Nanobody variants against a Halogeometricum DUF7344 protein

The target was a DUF7344 domain-containing protein from Halogeometricum, possibly a single domain of it.

Target sequence: MAKIRPRLDLDDVCSALRSERRRRTVRLLANRSGATTRAELARTLAEEDPEGATSEAVELSLYHVHLPKLVDLNAVRHDADAGTVAITETGRRIHQYLDEADRTGCE

Starting nanobody, numbered sequentially along the chain: QVQLQESGGGLVQPGGSLRLSCAASGRTSSRYYMSWFRQAPGKEREFVAVASGRPRVTFYADSVQGRFTVSRDDAKNTVYLQMNSLKPEDTAVYYCAIIGVGNSNFPPAYWGQGTQVTVSA

Backbone model:
């Protein structure tokens, strides 16, 4: 019996993850066992931001741009009112594809 | 209370340029995040660009990166959006918005009326 394999639309994944910030977000969340806050995620992302964005500015970009795109992929769950973010099982599989894409390229 | 007034919209051919302006009046601060959003017909309003106050940083949506430039004149409480290399998919009502510093600032607190940008032959 062949294993049932959830289908990932790699074109949608690669398109949504053209943003370095979204790629780093997936990687950061995949390294956790549970949810984190949007504010803490933003603080971590801001530490390495090449433009020197404040963590508040990064959090605004997460709220308006990046988390909505990751939610559309079903890669994360975002509770906007509670300010919490957690990776999904789909998001962990996308993380695995990020590692493969680094070795083989994501077009 | 803050009031926002956009200007500079219009009809332009693909590849053309427009410059939008948004003047803020009322209680203002150099610490406000002044931003642009847009809404195309049949679509949800989407983020376009933001210029933070201090320190000055800018963020852009992926779809406009490299073509649009946001800038601020803090003395005039005005944000600008220089739009170059315009494409038909840039057709939308463009909204200026203020995002305050502090709690409860994730949805913008203040919106302008919007200005129509139409890119067509």
């Amino acid at each position: 019996m062949a294993k049932i394999r959830p289908r990932l639309d790699l074109d949608d994944v690669c398109s949504a993850l053209r943003s370095e910030r979204r790629r780093r977000t997936v990687r950061l969340l995949a390294n956790r066992s549970g949810a984190t806050t949007r504010a803490e995620l933003a603080r971590t992302l801001a530490e390495e931001d090449p433009e020197g964005a404040t963590s508040e500015a990064v959090e605004l970009s997460l709220y308006h741009v990046h988390l909505p795109k990751l939610v559309d992929l079903n890669a994360v769950r975002h509770d906007a009112d509670a300010g919490t973010v957690a990776i999904t099982e789909t998001g962990r599989r996308i993380h695995q594809y990020l590692d493969e894409a680094d070795r083989t390229g994501c077009e | 209370q803050v009031q926002l007034q956009e200007s500079g919209g219009g009809l332009v051919q693909p590849g053309g340029s427009l410059r939008l302006s948004c003047a803020a009046s009322g209680r203002t601060s150099s610490r406000y995040y002044m931003s642009w959003f847009r809404q195309a017909p049949g679509k949800e309003r989407e983020f376009v660009a933001v210029a933070s106050g201090r320190p000055r940083v800018t963020f852009y949506a992926d779809s406009v990166q490299g073509r649009f430039t946001v800038s601020r004149d803090d003395a005039k409480n005005t944000v600008y959006l220089q739009m170059n290399s315009l494409k038909p998919e840039d057709t939308a009502v463009y909204y200026c918005a203020i995002i305050g510093v502090g709690n409860s600032n994730f949805p913008p607190a203040y919106w302008g009326q919007g200005t129509q940008v139409t890119v067509s032959a």

All complexes were modelled, so the structures and binding outcomes are predictions rather than measurements.

The p.Phe59Tyr variant was predicted to bind less strongly than the reference, the best design so far and initially the starting nanobody. Phe59, in CDR2, had rested against target Ser61. The variant could not be placed reliably, leaving the cost of the added hydroxyl unexplained.

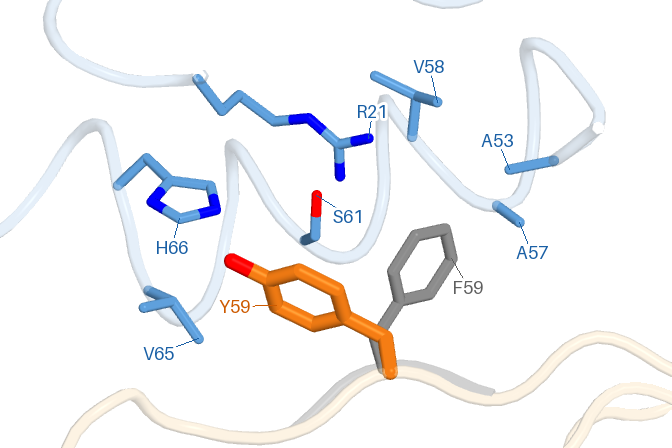
p.Phe59Tyr overlaid on the reference pose near target Ala57 and Ser61, with the old side chain gray, the new one orange and target residues blue. Dashes in these pictures mark polar contacts in a single prediction; the description keeps to bonds found in a majority of the models.

Against the reference, p.Tyr33Arg was computed to be weaker. In CDR1, Tyr33 had hydrogen-bonded to target Thr54 and lain against Glu56, Ala57 and Leu60. No dependable pose emerged, but a flexible, charged chain may have replaced the ring poorly.

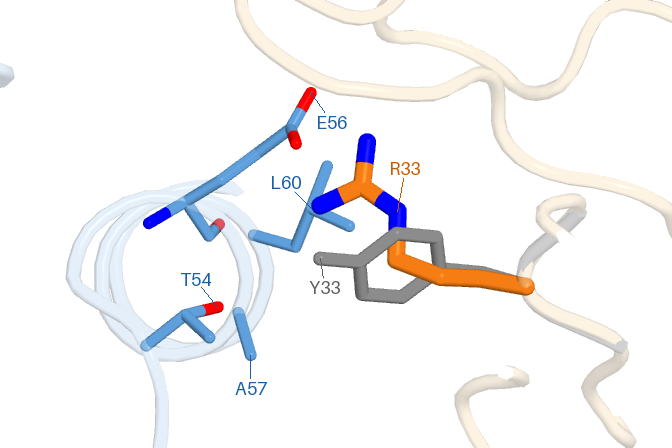
p.Tyr33Arg overlaid on the reference pose, with target Thr54, Glu56, Ala57 and Leu60.

Together, p.Gly102Asp, p.Asn105Leu and p.Pro108Ala were predicted to be detrimental to binding. Of these CDR3 residues, only Gly102 had reached the target, grazing Glu56. An aspartate might repel that glutamate, but the pose was uncertain and no mutation was isolated.

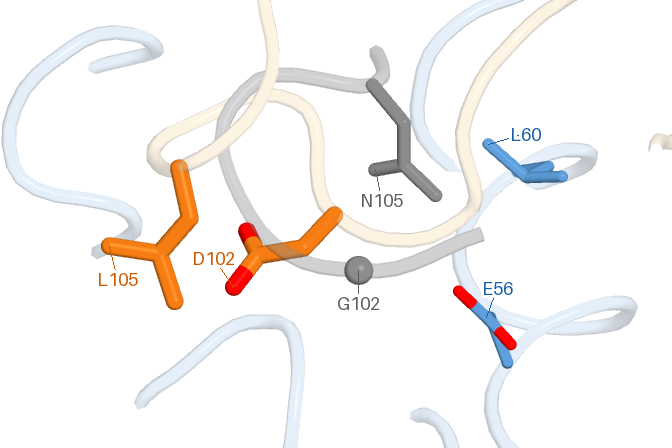
p.Gly102Asp and p.Asn105Leu overlaid on the reference pose, with target Glu56 and Leu60.

The p.Tyr33Thr variant was expected to bind less strongly than the reference. It too lacked a reliable pose, suggesting that the tyrosine's contacts along target Thr54 to Leu60 helped to position the nanobody at this stage.

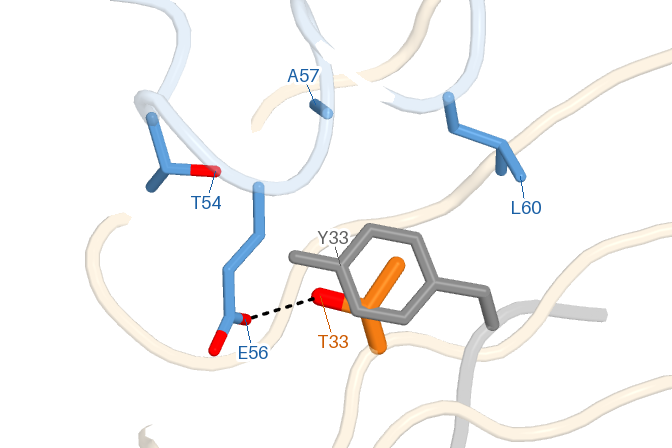
p.Tyr33Thr with target Thr54, Glu56, Ala57 and Leu60.

Compared with the reference, p.Val57Tyr was modelled as stronger. In CDR2, valine had met only target Ala53, whereas tyrosine covered Ala57 too. Small alanines plausibly left room for a broad ring. Binder Ser104 also gained a backbone hydrogen bond to target Arg38. This variant became the reference.

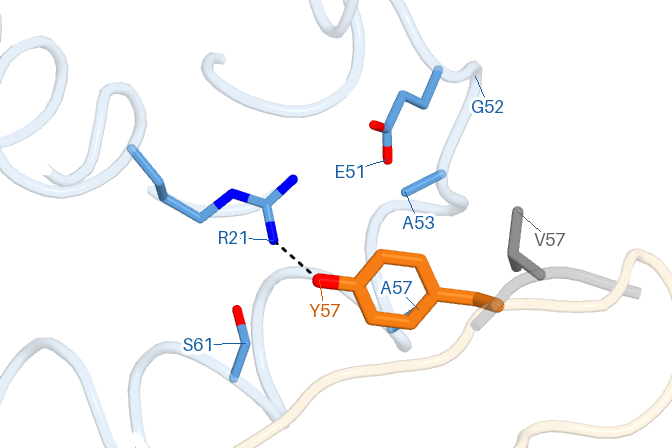
p.Val57Tyr with target Gly52, Ala53 and Ala57.

The p.Pro107Arg mutation was predicted to be highly beneficial. Pro107, in CDR3, had no lasting target contact in the reference, while arginine formed a salt bridge with target Asp81. Positive charge near that acid probably helped, although removing proline may also have freed the loop. Binder Tyr33 lost contact with target Ala57, as did binder Asp62 with target Lys69. The mutation was carried forward.

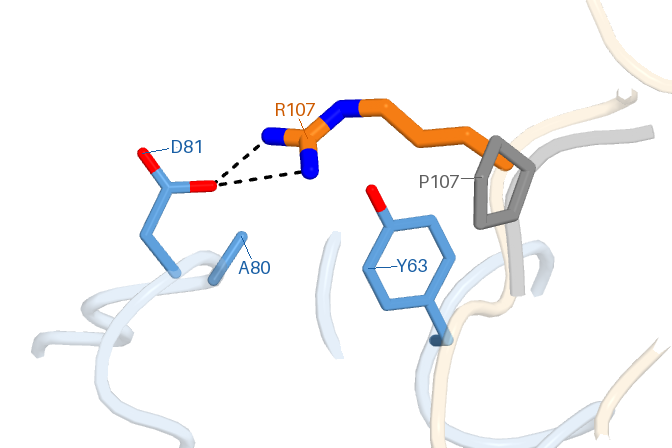
p.Pro107Arg with target Tyr63 and Asp81.

The variant combining p.Tyr33Ser, p.Phe59Tyr and p.Gly100Arg was predicted to bind more strongly than the reference. Ser33 gave up the tyrosine's hydrogen bond to target Glu56 and only brushed Leu60. Tyr59 kept the phenylalanine's contacts with target Ala57 and Ser61, adding Leu60 and a hydrogen bond to the Ala57 backbone. Position 100, in CDR3, made no persistent contact before or after. Elsewhere, binder Pro55 gained contact with target Thr54, and binder Tyr57 lost its packing against target Gly52.

Since p.Phe59Tyr alone and other replacements of Tyr33 had fared worse earlier, the gain apparently depended on the combination or the updated background. All three mutations entered the reference.

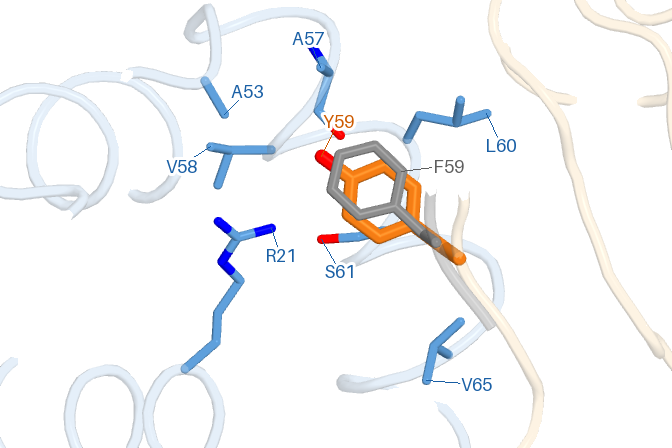
p.Phe59Tyr with target Ala57, Leu60 and Ser61.

Against the reference, p.Tyr59Asn with p.Gly102Lys and p.Phe106Ile was computed to be far weaker. Besides Tyr59, this removed the CDR3 ring of Phe106, which had lain against target Glu59, Leu60 and Tyr63 while its backbone hydrogen-bonded to His64. Losing both aromatics was a plausible cause, but the pose was unreliable and the effects could not be separated.

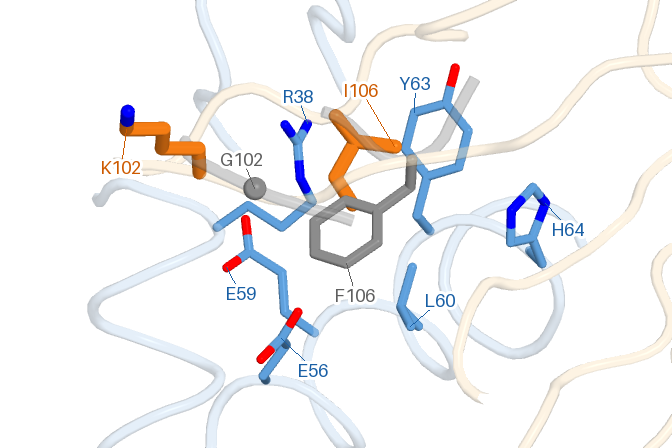
p.Phe106Ile and p.Gly102Lys with target Glu56, Glu59, Leu60, Tyr63 and His64.

On its own, p.Phe106Ser was predicted to be highly detrimental. Serine held none of the phenylalanine's contacts. Binder Val50 and Tyr59 also lost target Leu60, and the salt bridge from framework Asp62 to target Arg22 disappeared. New contacts from binder Ser33 and Val101 did not compensate, suggesting that the ring anchored the wider interface.

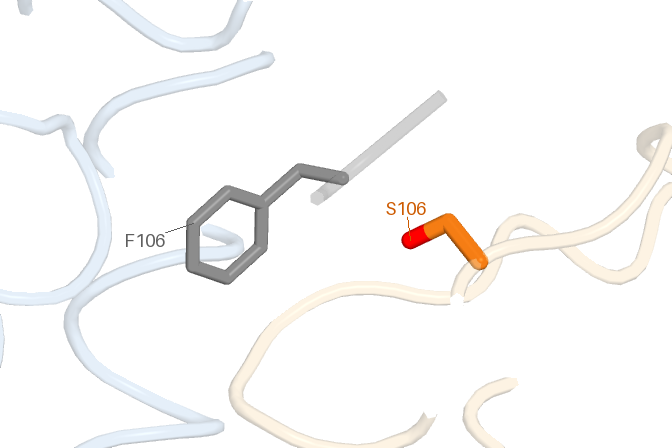
p.Phe106Ser, with the reference binder overlaid on the variant's pose.

The variant carrying p.Tyr57Asp, p.Tyr59Asn and p.Gly102Arg was expected to bind far less strongly than the reference. Asp57 formed a salt bridge with target Arg21 but lost the tyrosine's contacts with Ala53 and Ala57 and its hydrogen bond to the Gly52 backbone. Asn59 retained only target Ser61, and Arg102 found no stable partner. The new charge pair seemingly could not replace two rings.

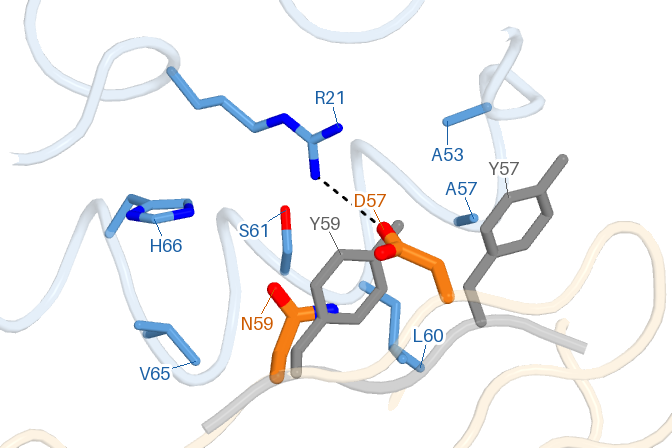
p.Tyr59Asn and p.Tyr57Asp with target Arg21, Ala53, Ala57 and Ser61.

Compared with the reference, p.Ser33Gln with p.Ser104Gln and p.Phe106Leu was modelled as much weaker. Ser33 had contributed little contact, but Ser104 had hydrogen-bonded to target Glu59 and, through its backbone, Arg38. Changing it alongside Phe106 may have unseated CDR3, though no trustworthy pose was available to show this.

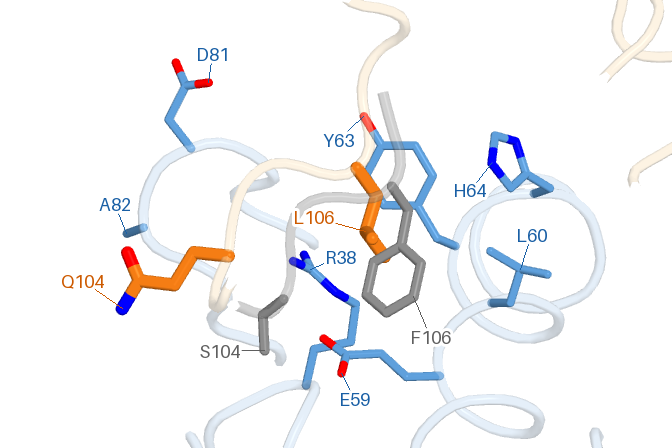
p.Phe106Leu and p.Ser104Gln with target Arg38, Glu59, Leu60 and Tyr63.

The p.Phe106Tyr mutation was predicted to be neutral for binding. Tyrosine preserved all the phenylalanine's contacts and added a hydrogen bond to target Glu59. That bond may only have repaid the cost of taking the polar groups out of water. The reference kept Phe106.

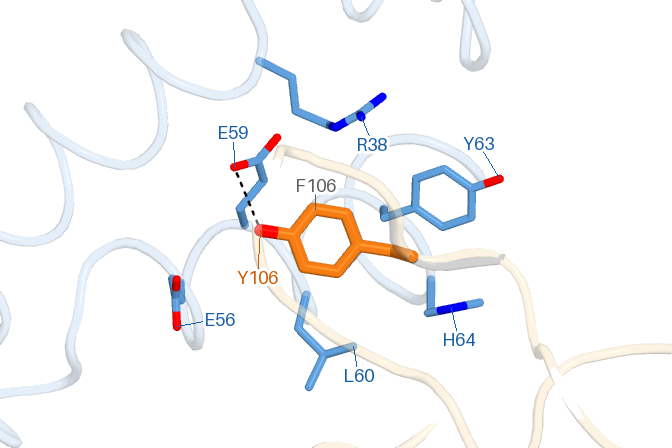
p.Phe106Tyr with target Glu59, Leu60, Tyr63 and His64.

The variant with p.Ile99Asn, p.Gly102Gln and p.Phe106Leu was predicted to bind less strongly than the reference. In CDR3, Ile99 had leaned on target His64, whereas asparagine only skimmed Leu60, and Gln102 made no lasting contact. Leu106 kept target Glu59 and Tyr63 but lost Leu60 and the bond to His64. The salt bridge to target Arg22 also went. Poorer nonpolar packing was a likely cause, though not traceable to one mutation.

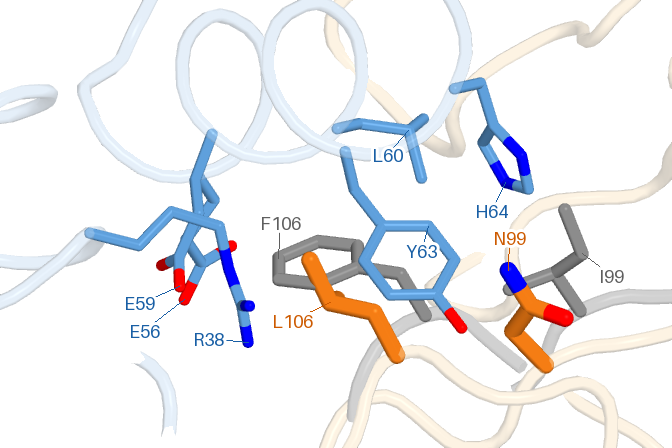
p.Phe106Leu and p.Ile99Asn with target Glu59, Leu60, Tyr63 and His64.

Against the reference, p.Arg107Lys was computed to be about equivalent. Lysine made only glancing contact with target Tyr63 and Asp81, without the salt bridge. That exact pairing therefore seemed dispensable, and a nearby positive charge, or simply the absence of proline, may have sufficed. Arg107 stayed.

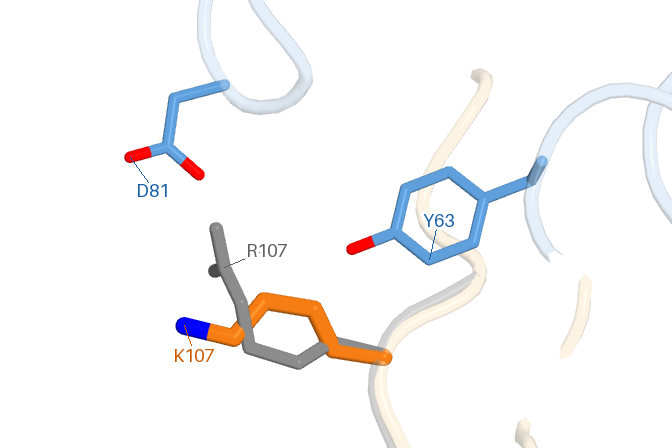
p.Arg107Lys with target Tyr63 and Asp81.

The p.Phe106His mutation was predicted to be detrimental. Histidine met the same target residues as phenylalanine, but its smaller, more polar ring probably suited Leu60 and Tyr63 less well. Binder Ser104 lost its hydrogen bond to target Glu59, while at target Glu56 a backbone bond from binder Gly102 replaced contact from Val101.

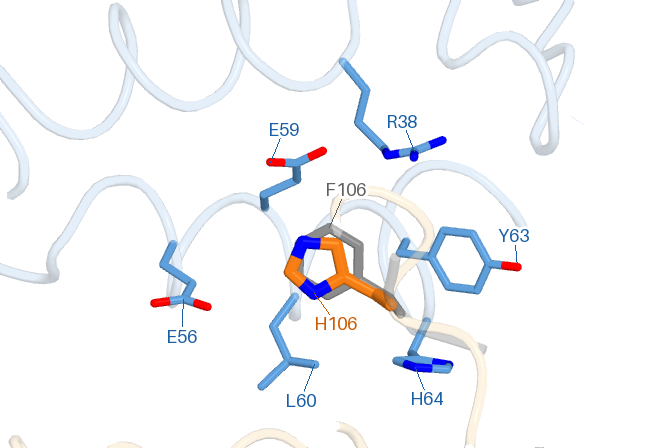
p.Phe106His with target Glu56, Glu59, Leu60 and Tyr63.

The variant combining p.Tyr57Val, p.Tyr59Phe and p.Phe106Tyr was expected to bind far less strongly than the reference. Val57 only grazed target Ala57, Phe59 lost target Leu60, and both hydrogen bonds from these positions to the target backbone vanished. Tyr106 behaved as it had alone, when it was neutral, so the two CDR2 reversions probably accounted for the drop.

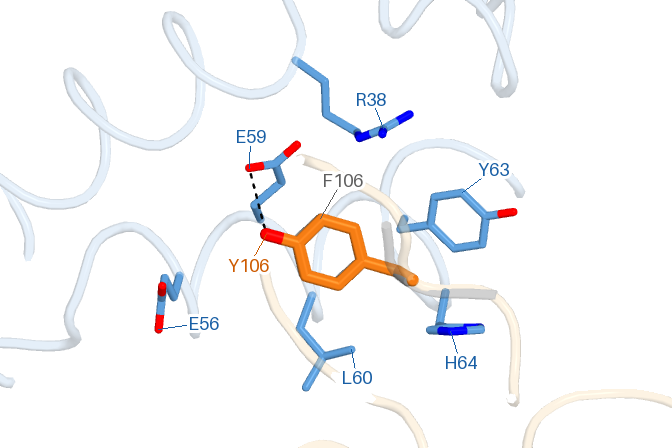
p.Phe106Tyr with target Glu59, Leu60, Tyr63 and His64.

Compared with the reference, p.Phe106Lys was modelled as weaker. Lysine reached the same target residues and added a salt bridge with Glu56, but binder Tyr59 lost target Leu60 and binder Ser104 lost its bond to target Glu59. A slender, charged chain apparently filled the site less well than a ring.

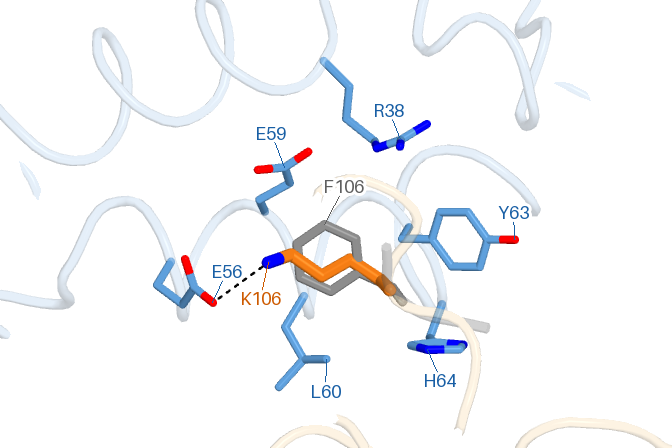
p.Phe106Lys with target Glu56, Glu59, Leu60 and Tyr63.

The p.Pro55Gly mutation was predicted to be detrimental. Pro55, in CDR2, had sat against target Thr54, and glycine lost that contact. Its flexibility may also have loosened the loop carrying Tyr57.

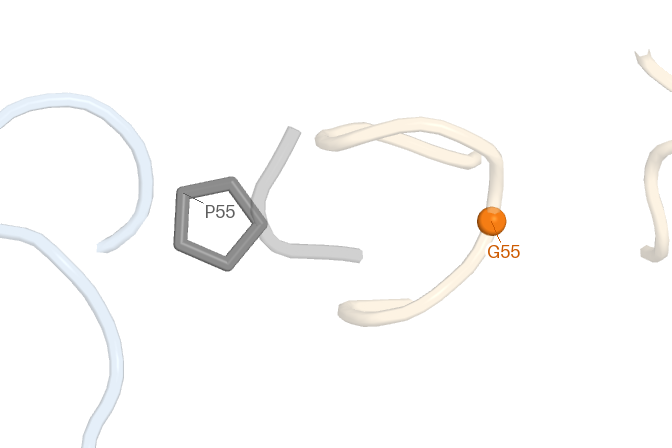
p.Pro55Gly, with the reference binder overlaid on the variant's pose.

The best design overall carried p.Tyr33Ser, p.Val57Tyr, p.Phe59Tyr, p.Gly100Arg and p.Pro107Arg. It was predicted to bind far better than the starting nanobody, with a confidently modelled interface.

Final sequence: QVQLQESGGGLVQPGGSLRLSCAASGRTSSRYSMSWFRQAPGKEREFVAVASGRPRYTYYADSVQGRFTVSRDDAKNTVYLQMNSLKPEDTAVYYCAIIRVGNSNFRPAYWGQGTQVTVSA

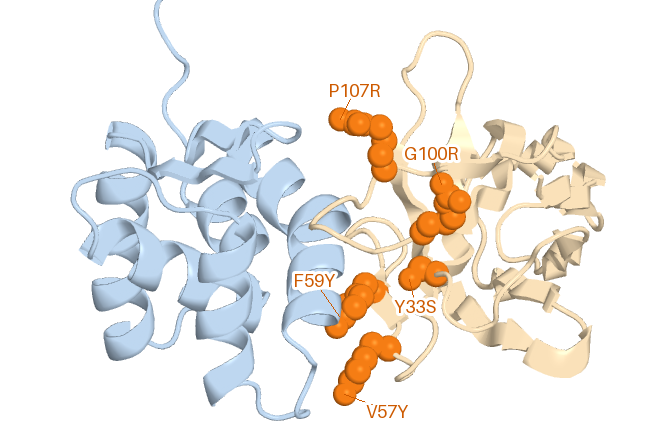
The final complex, with the target pale blue, the binder pale orange and side chains that differ from the start as orange spheres.

Overall, the predictions favored broad aromatic cover of the target helix from Glu56 to Val65. Binder position 106 needed phenylalanine or tyrosine against target Glu59, Leu60 and Tyr63. In CDR2, they favored proline at 55 and tyrosines at 57 and 59 that bonded to the target backbone, although Tyr59 was gained only alongside Ser33 and Arg100. Position 107 did best with arginine or lysine near target Asp81.

Other binder residues supported the interface but were not tested individually. Phe37, Phe47 and Ile99 lay against target His64, Val50 against Leu60 and Val101 against Glu56, while Asp62 paired with target Arg22 and Ser104 with target Arg38 and Glu59. The predictions argued against small or charged residues or histidine at 106, glycine at 55, and giving up aromatic packing for a new salt bridge.